The target is a DUF2849 domain-containing protein from Alphaproteobacteria.

Target sequence: MKILTANRLTDGEAVWFSTDHRWIESIEGSEIAADKAAEERLEAIGKAALDNNQVVDVNLIDIQLVDGEIRPLRLREQIRAAGPSNRTDLGKQARPEVSRAA

Starting minibinder: SLSKLSENDLLKIRAIFRGFYLFDPEYFKEFGKGYENLSREQFIEMLKAMIKYNEEFPLFSESVANFLKEQLKILEQ

A model of the two together, with the target as the first chain:
């Protein structure tokens, strides 16, 4: 299974292509490609976004589902997905993932 | 001067740097939050810092690392 990820051109944030066809800052809600045809569709979407200067560093990455949650197979993608949010003004103090950082 | 680099490539370098800065601001703080007041020499040092960082902690893909190396090569010729 694969999902599409990139970094947003305007602010450099790690983003994932969602099931509602938007680039979002959470790996949760990513559109999952489970066959070759779906992979090719995501690849085409990524290429178009790159060519239209919406994103940089477009990658189709391997994932697995662990208890229904998306987990990238490669460590660097796990780190990107779990990395600190630039939106600390509200989000961090309200989100359980901050208390799990240990 | 940075005129040897295309405007599109400069935009990509800026986005990549912001990605590094957001991940590890302490490591990249000497370059500010972006490249806005960097001399050509400082911009070259920023490229080198990103390349070196990604070799130890691959935050970006190998294609990005190669892109940064190519931009550095253009500026140093």
């Amino acid at each position: 299974m694969k999902i599409l990820t990139a970094n947003r051109l305007t602010d450099g944030e790690a983003v994932w292509f969602s099931t509602d066809h938007r680039w979002i800052e959470s790996i949760e809600g990513s559109e999952i490609a489970a066959d070759k045809a779906a992979e090719e569709r995501l690849e085409a979407i990524g290429k178009a976004a790159l060519d239209n200067n919406q994103v940089v560093d477009v990658n189709l990455i391997d994932i697995q589902l662990v208890d229904g949650e998306i987990r990238p197979l490669r460590l660097r993608e796990q780190i990107r997905a779990a990395g600190p949010s630039n939106r600390t003004d509200l989000g961090k103090q309200a989100r359980p993932e901050v208390s799990r950082a240990a | 001067s940075l005129s040897k680099l295309s405007e599109n490539d400069l935009l990509k370098i800026r986005a990549i740097f912001r990605g590094f800065y957001l991940f590890d601001p302490e490591y990249f703080k000497e370059f500010g939050k972006g490249y806005e007041n960097l001399s050509r020499e400082q911009f070259i040092e920023m490229l080198k810092a990103m390349i070196k960082y990604n070799e130890e902690f691959p935050l970006f893909s190998e294609s990005v690392a190669n892109f940064l190396k190519e931009q550095l090569k253009i500026l140093e010729q």

Every structure and binding outcome described here is a computational prediction, not a measurement.

## Candidate 1: Asn8→Ile

With Asn8→Ile in the binder's first helix, predicted affinity rises. Asparagine hydrogen-bonds to target Asn53, whereas isoleucine packs against it, so nonpolar contact seems to serve better here. The gain comes even though binder Phe60 loses a backbone hydrogen bond to target Arg76. This candidate becomes the parent sequence, on which further replacements are made.

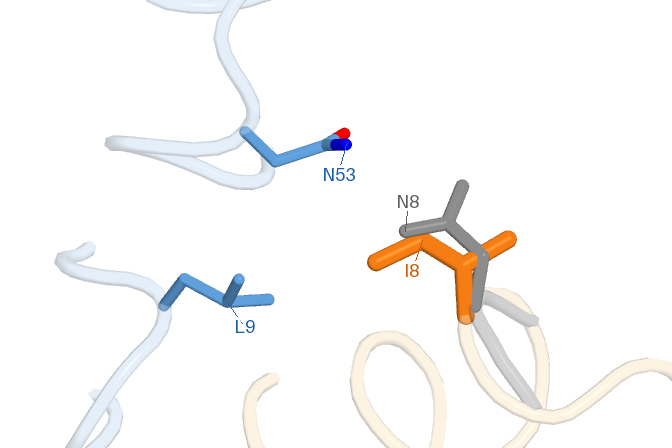
Asn8→Ile near target Leu9 and Asn53, with the old binder overlaid on the new pose (old side chain gray, new one orange, target residues blue). Only one of the repeated predictions is pictured each time, with dashes for its possible hydrogen bonds; some don't hold up in repeat predictions, and the text doesn't count them.

## Candidate 2: Lys33→Glu/Val64→Thr

Lys33→Glu/Val64→Thr is predicted to boost binding, and both replacements are kept. Binder loop position 33 has no stable target contact in either form. In helix 4, valine rests against target Asp57; threonine, similar in shape but bearing a hydroxyl, hydrogen-bonds to it. That bond is a plausible cause, although the binder also repositions.

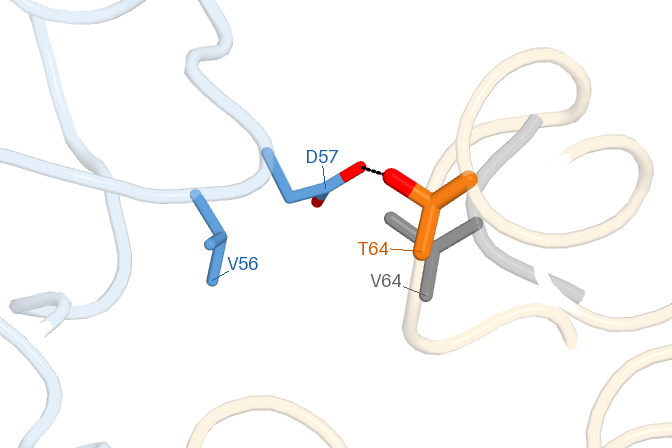
Val64→Thr beside target Val56 and Asp57.

## Candidate 3: Leu11→Lys/Phe60→Val

The Leu11→Lys/Phe60→Val candidate is predicted to bind more tightly and becomes the parent sequence. In helix 1, leucine only grazes target Leu9, while lysine packs against it, as its long hydrocarbon stem allows. In the loop, the smaller Val60 keeps phenylalanine's contact with target Asp57 but gives up target Asn7. The pose changes, and neither replacement can be credited alone.

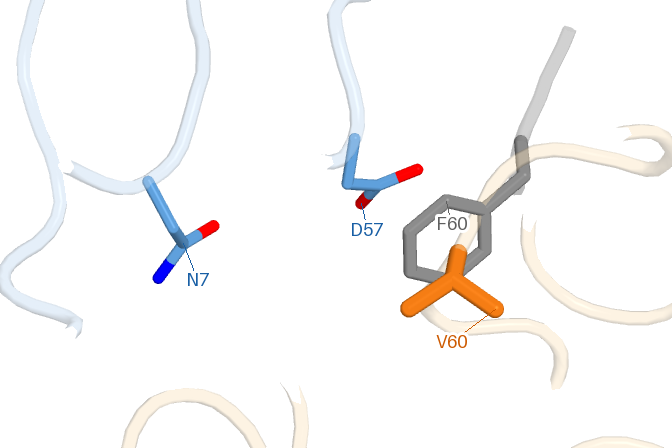
Phe60→Val with target Asn7 and Asp57.

## Candidate 4: Arg18→Lys/Leu59→Ile

Arg18→Lys/Leu59→Ile underperforms in silico and is dropped. In helix 1, lysine retains arginine's contact with target Gly12 and salt bridge to target Glu13, adding a hydrogen bond to the backbone of target Asp11. Binder loop residue 59 goes from brushing target Asp57, Arg76 and Arg80 to packing against Arg76. These contacts do not explain the decline.

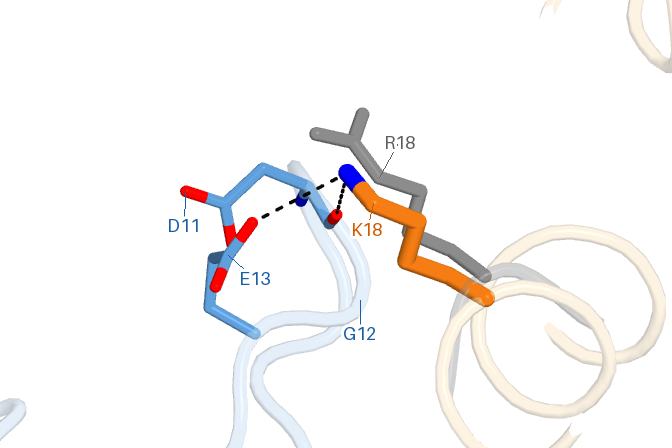
Arg18→Lys alongside target Asp11, Gly12 and Glu13.

## Candidate 5: Thr64→Val

Predicted affinity falls with the reversion Thr64→Val, so threonine stays. Valine still lies against target Asp57 but cannot hydrogen-bond to its carboxylate. Because the two side chains are nearly the same size, this single replacement suggests that the hydroxyl itself matters.

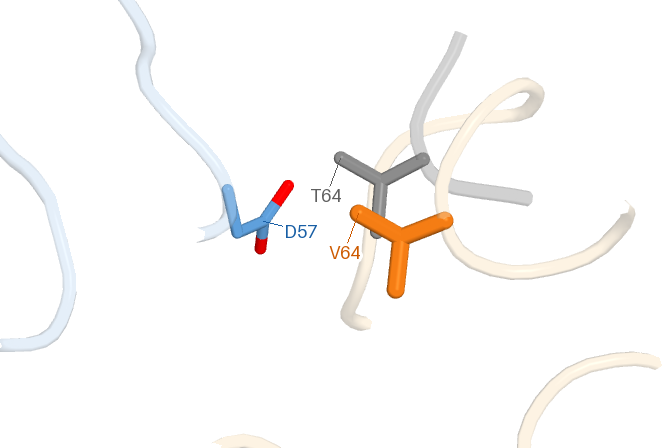
Thr64→Val next to target Asp57.

## Candidate 6: Leu59→Ile/Ala65→Gly

Leu59→Ile/Ala65→Gly is less likely to bind, by the model, and is set aside. Isoleucine keeps faint contact with target Asp57 and Arg76 but loses it with Arg80. Binder position 65 has no lasting target contact either way, though flexible glycine may destabilize helix 4. Either replacement could be responsible.

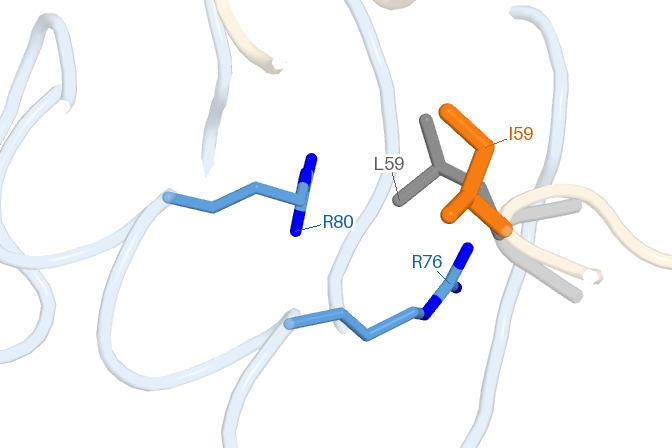
Leu59→Ile near target Arg76 and Arg80.

## Candidate 7: Arg18→Lys/Asp24→Tyr

Arg18→Lys/Asp24→Tyr leaves predicted affinity about level, and the parent sequence stands. The binder shifts, and Lys18 touches target Gly12 without bridging to target Glu13. In the binder's loop, tyrosine loses aspartate's packing and salt bridge with target Arg95. Neither salt bridge appears essential, perhaps because pairing charges means giving up favorable interactions with water.

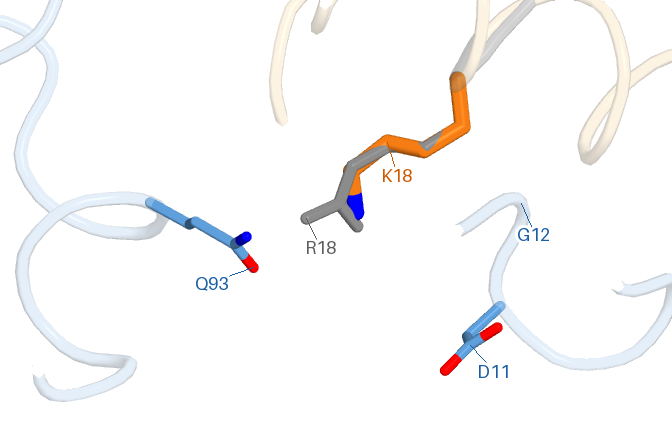
Arg18→Lys with target Asp11, Gly12 and Gln93, the old binder superimposed on the new pose.

## Candidate 8: Tyr35→Arg

Tyr35→Arg performs much like the parent sequence in silico and is not adopted. The loop tyrosine has no consistent target contact, whereas arginine packs against target Asp11 and hydrogen-bonds to its backbone. Binder Arg18 gains a bond to that backbone too. Extra contacts, then, need not improve a design.

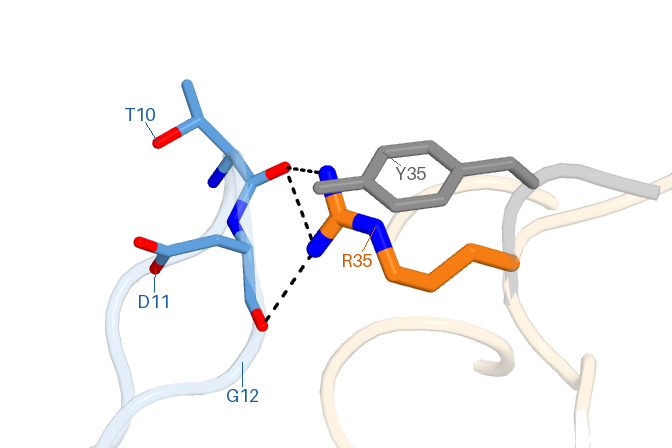
Tyr35→Arg beside target Thr10, Asp11 and Gly12.

## Candidate 9: Arg14→Phe/Tyr35→Arg

Arg14→Phe/Tyr35→Arg is predicted to diminish binding and is discarded. Binder Arg35 now only skims target Asp11, while binder Arg18 again bonds to that residue's backbone. Since Tyr35→Arg alone is neutral, suspicion falls on Phe14 in helix 1. Neither residue at position 14 steadily touches the target, so the cause remains unclear.

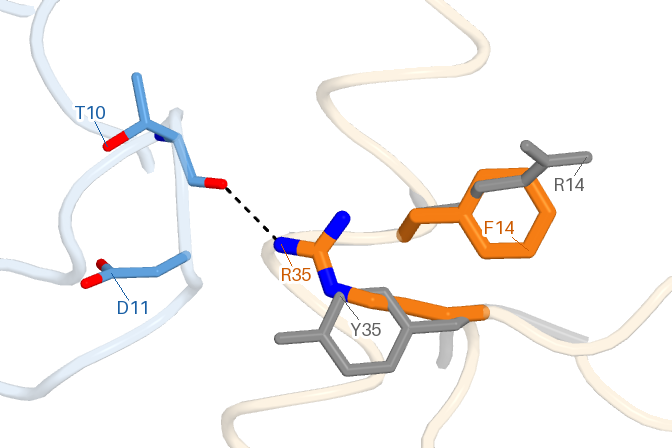
Arg14→Phe/Tyr35→Arg with target Thr10 and Asp11.

## Candidate 10: Ile16→Leu/Leu59→Ile

Predicted affinity holds roughly steady with Ile16→Leu/Leu59→Ile, and the parent sequence is retained. Either isomer at position 16 in helix 1 packs against target Val56, suggesting some tolerance of shape in this hydrophobic contact. Binder Ile59 grazes target Asp57 and Arg76 but no longer Arg80, and binder Arg18 gains a hydrogen bond to the backbone of target Asp11.

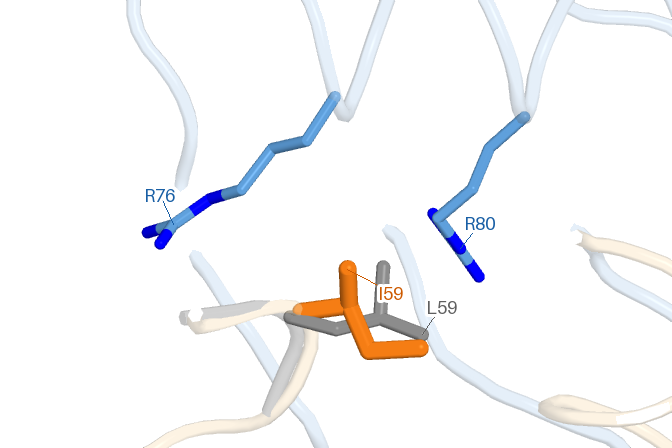
Leu59→Ile shown with target Arg76 and Arg80.

## Candidate 11: Ile8→Phe/Phe23→Leu

Ile8→Phe/Phe23→Leu is far less likely to bind, by the model, and is rejected. In the parent sequence, these helix 1 residues meet different patches: Ile8 lies against target Asn53, and Phe23 against target Arg76 and Ile79. The candidate cannot be placed reliably, so its contacts are unknown. Added bulk at position 8 or loss of the ring at 23 could be to blame.

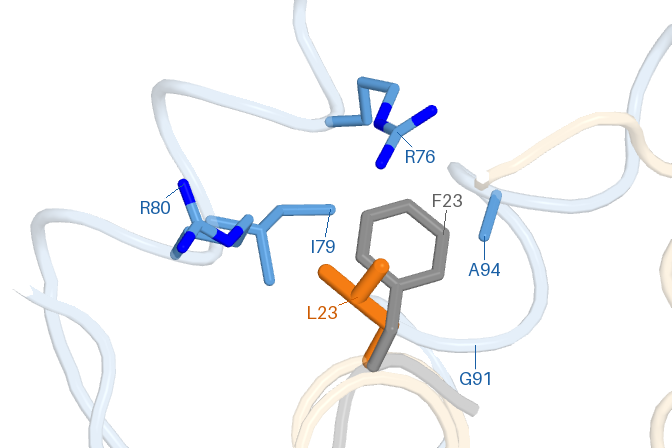
Phe23→Leu with target Arg76, Ile79, Arg80, Gly91 and Ala94.

## Candidate 12: Asp24→Phe/Phe57→Met

Asp24→Phe/Phe57→Met is predicted to bind more weakly and is not kept. Both loop positions disengage as the binder moves: Asp24's salt bridge to target Arg95 disappears, as does Phe57's packing against target Arg76, Arg95 and Pro96. Candidate 7 loses the same bridge without penalty, which points toward position 57. An aromatic ring offers arginine and proline a flat face that methionine lacks.

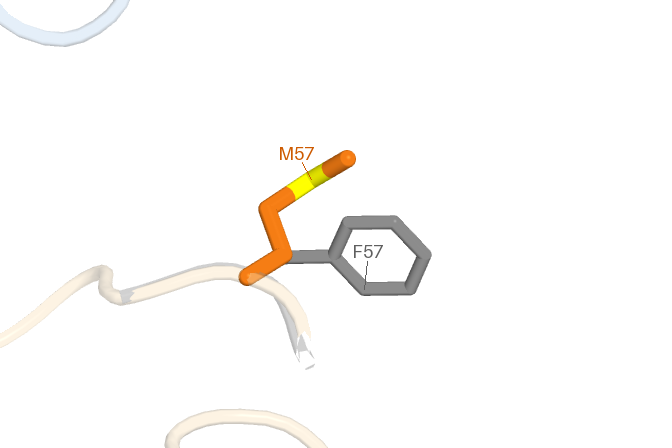
Phe57→Met, with the old binder overlaid on the new pose and no target residue near enough to draw.

## Candidate 13: Leu59→Ile

On its own, Leu59→Ile underperforms in silico, so leucine remains. Light contacts with target Asp57, Arg76 and Arg80 give way to firmer packing against Arg76, which hardly accounts for the loss. Isoleucine branches closer to the backbone and may suit this loop less well. That cost could contribute to candidates 4 and 6, although it is not apparent alongside Ile16→Leu in candidate 10.

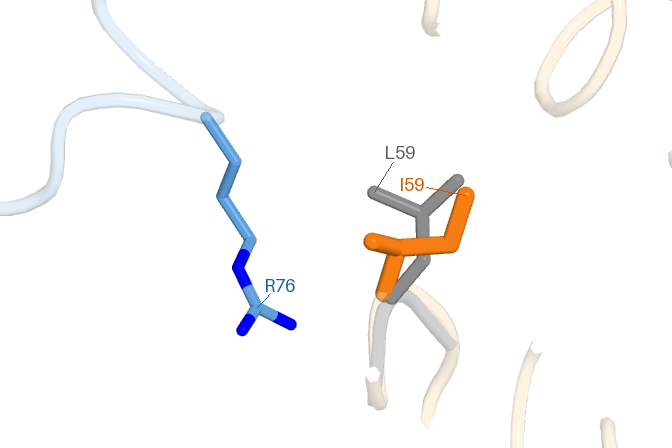
Leu59→Ile beside target Arg76, the old binder superimposed on the new pose.

## Candidate 14: Lys11→Leu/Val60→Glu

With Lys11→Leu/Val60→Glu, predicted affinity falls sharply, and the parent sequence stands. No dependable pose emerges to compare with the packing of Lys11 against target Leu9 and Val60 against target Asp57. Glutamate would put a negative charge beside that aspartate, making repulsion a reasonable guess, but the return to Leu11 may also contribute.

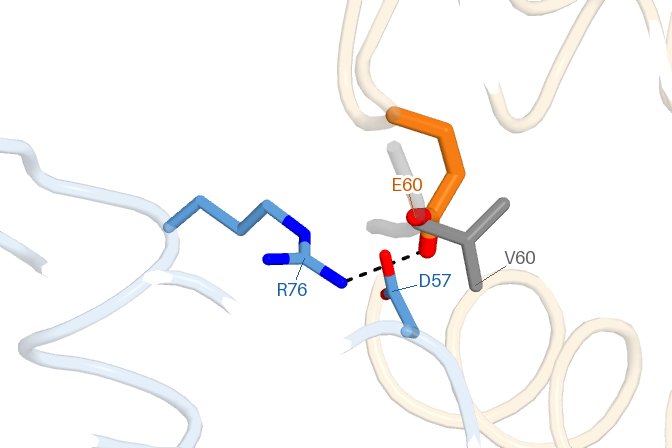
Val60→Glu with target Asp57 and Arg76.

## Candidate 15: Arg18→Leu

Arg18→Leu is predicted to diminish binding greatly and is dropped. The contact with target Gly12 and salt bridge to target Glu13 vanish, and leucine settles against target Asp11 in an altered pose. Candidate 7 tolerates lysine here without that bridge, so the likelier need is a long, positively charged side chain near this acidic patch.

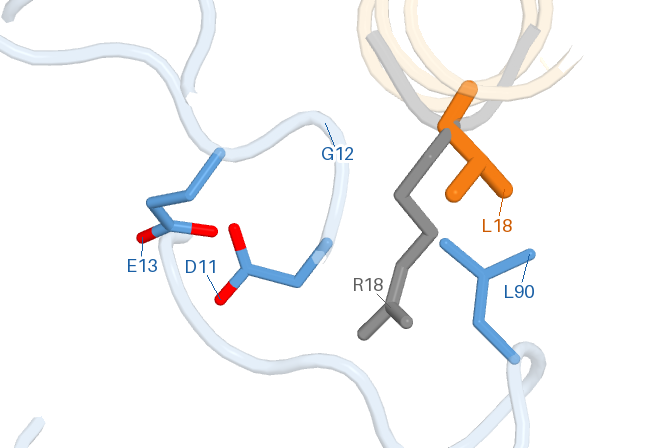
Arg18→Leu near target Asp11, Gly12, Glu13 and Leu90.

## Candidate 16: Phe57→Glu/Ser61→Tyr

Phe57→Glu/Ser61→Tyr underperforms severely in silico and is discarded. Glutamate loses the ring's contacts with target Arg76, Arg95 and Pro96, despite a charge complementary to the arginines. In the same binder loop, Tyr61 keeps the backbone hydrogen bond to target Asp57 but loses serine's side-chain bond, leaning on target Asn59 instead. The binder also moves, and both losses may matter.

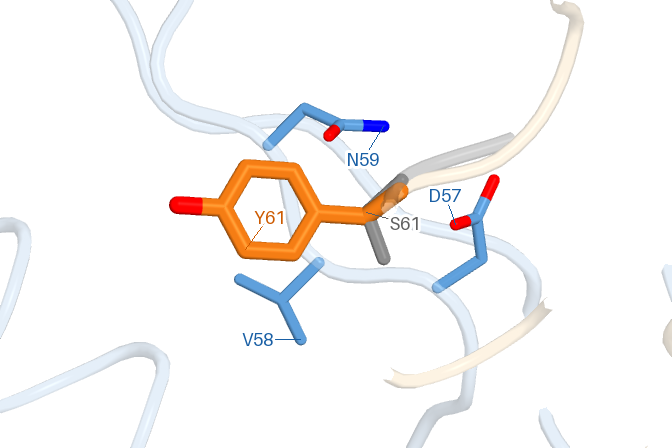
Ser61→Tyr alongside target Asp57, Val58 and Asn59.

## Candidate 17: Ala15→Pro/Pro58→Ser

By the model, Ala15→Pro/Pro58→Ser is much less likely to bind, and neither replacement is kept. In the parent sequence, Ala15 sits against target Leu9 and the backbone of Pro58 hydrogen-bonds to target Arg76; the candidate's placement is too uncertain to interpret. Proline may disrupt helix 1, since it lacks a backbone amide hydrogen, while removing it at 58 may loosen the loop.

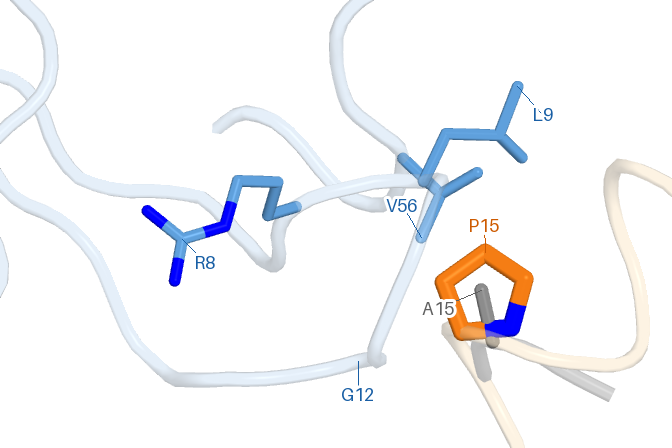
Ala15→Pro overlaid on the earlier design's pose, with target Arg8, Leu9, Gly12 and Val56.

## Candidate 18: Lys11→Arg/Gly19→Ser

Lys11→Arg/Gly19→Ser is predicted to bind far more weakly and is rejected. The pose changes, and arginine only brushes target Leu9, where lysine packs. Glycine lies just within reach of target Asn7 and Gly12, while serine grazes only Asn7. Even a small side chain may obstruct the close approach of helix 1, though the two effects cannot be separated.

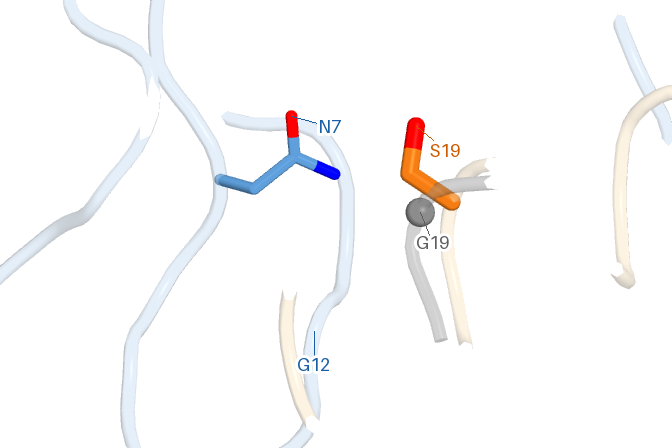
Gly19→Ser near target Asn7 and Gly12.

## Candidate 19: Asp24→Tyr

Asp24→Tyr leaves predicted affinity essentially unchanged, so the parent sequence stays. Aspartate's packing and salt bridge with target Arg95 are lost, and tyrosine finds no stable partner on the target. This isolates what candidate 7 suggests: the bridge appears dispensable.

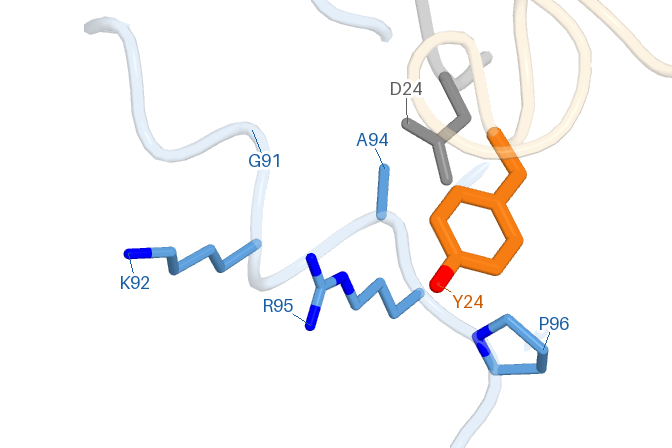
Asp24→Tyr with target Gly91, Lys92, Ala94, Arg95 and Pro96.

## What the predictions favor

The best design is candidate 3, which carries Asn8→Ile/Leu11→Lys/Lys33→Glu/Phe60→Val/Val64→Thr. It far outperforms the starting minibinder in silico, and its interface is predicted with confidence.

Final sequence: SLSKLSEIDLKKIRAIFRGFYLFDPEYFKEFGEGYENLSREQFIEMLKAMIKYNEEFPLVSESTANFLKEQLKILEQ

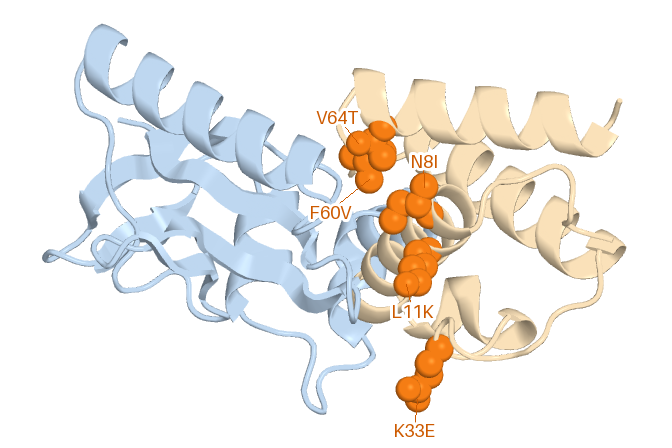
The final complex, with the target pale blue, the binder pale orange and side chains that differ from the start as orange spheres.

Along binder helix 1, the predictions favor hydrocarbon packing: Ile8 against target Asn53, and Lys11, Lys12, Ala15 and Ile16 over target Leu9 and Val56. Binder Leu22 rests on target Glu13, and Phe23 on target Arg76 and Ile79. Position 18 appears to want a long, positive side chain beside target Asp11 and Glu13.

In the binder's later loop and helix 4, they favor aromatic Phe57 against target Arg76, Arg95 and Pro96, followed by Pro58 and Leu59. Compact, uncharged residues surround target Asp57, with Val60 packing against it and the hydroxyls of Ser61 and Thr64 bonding to it. By contrast, binder Asp24's salt bridge and added contacts from position 35 make little predicted difference.

Single replacements argue against leucine at binder position 18, isoleucine at 59 and valine at 64. Paired replacements warn, less conclusively, against proline in helix 1, a side chain at 19, a negative charge at 60 and loss of the rings at 23 and 57.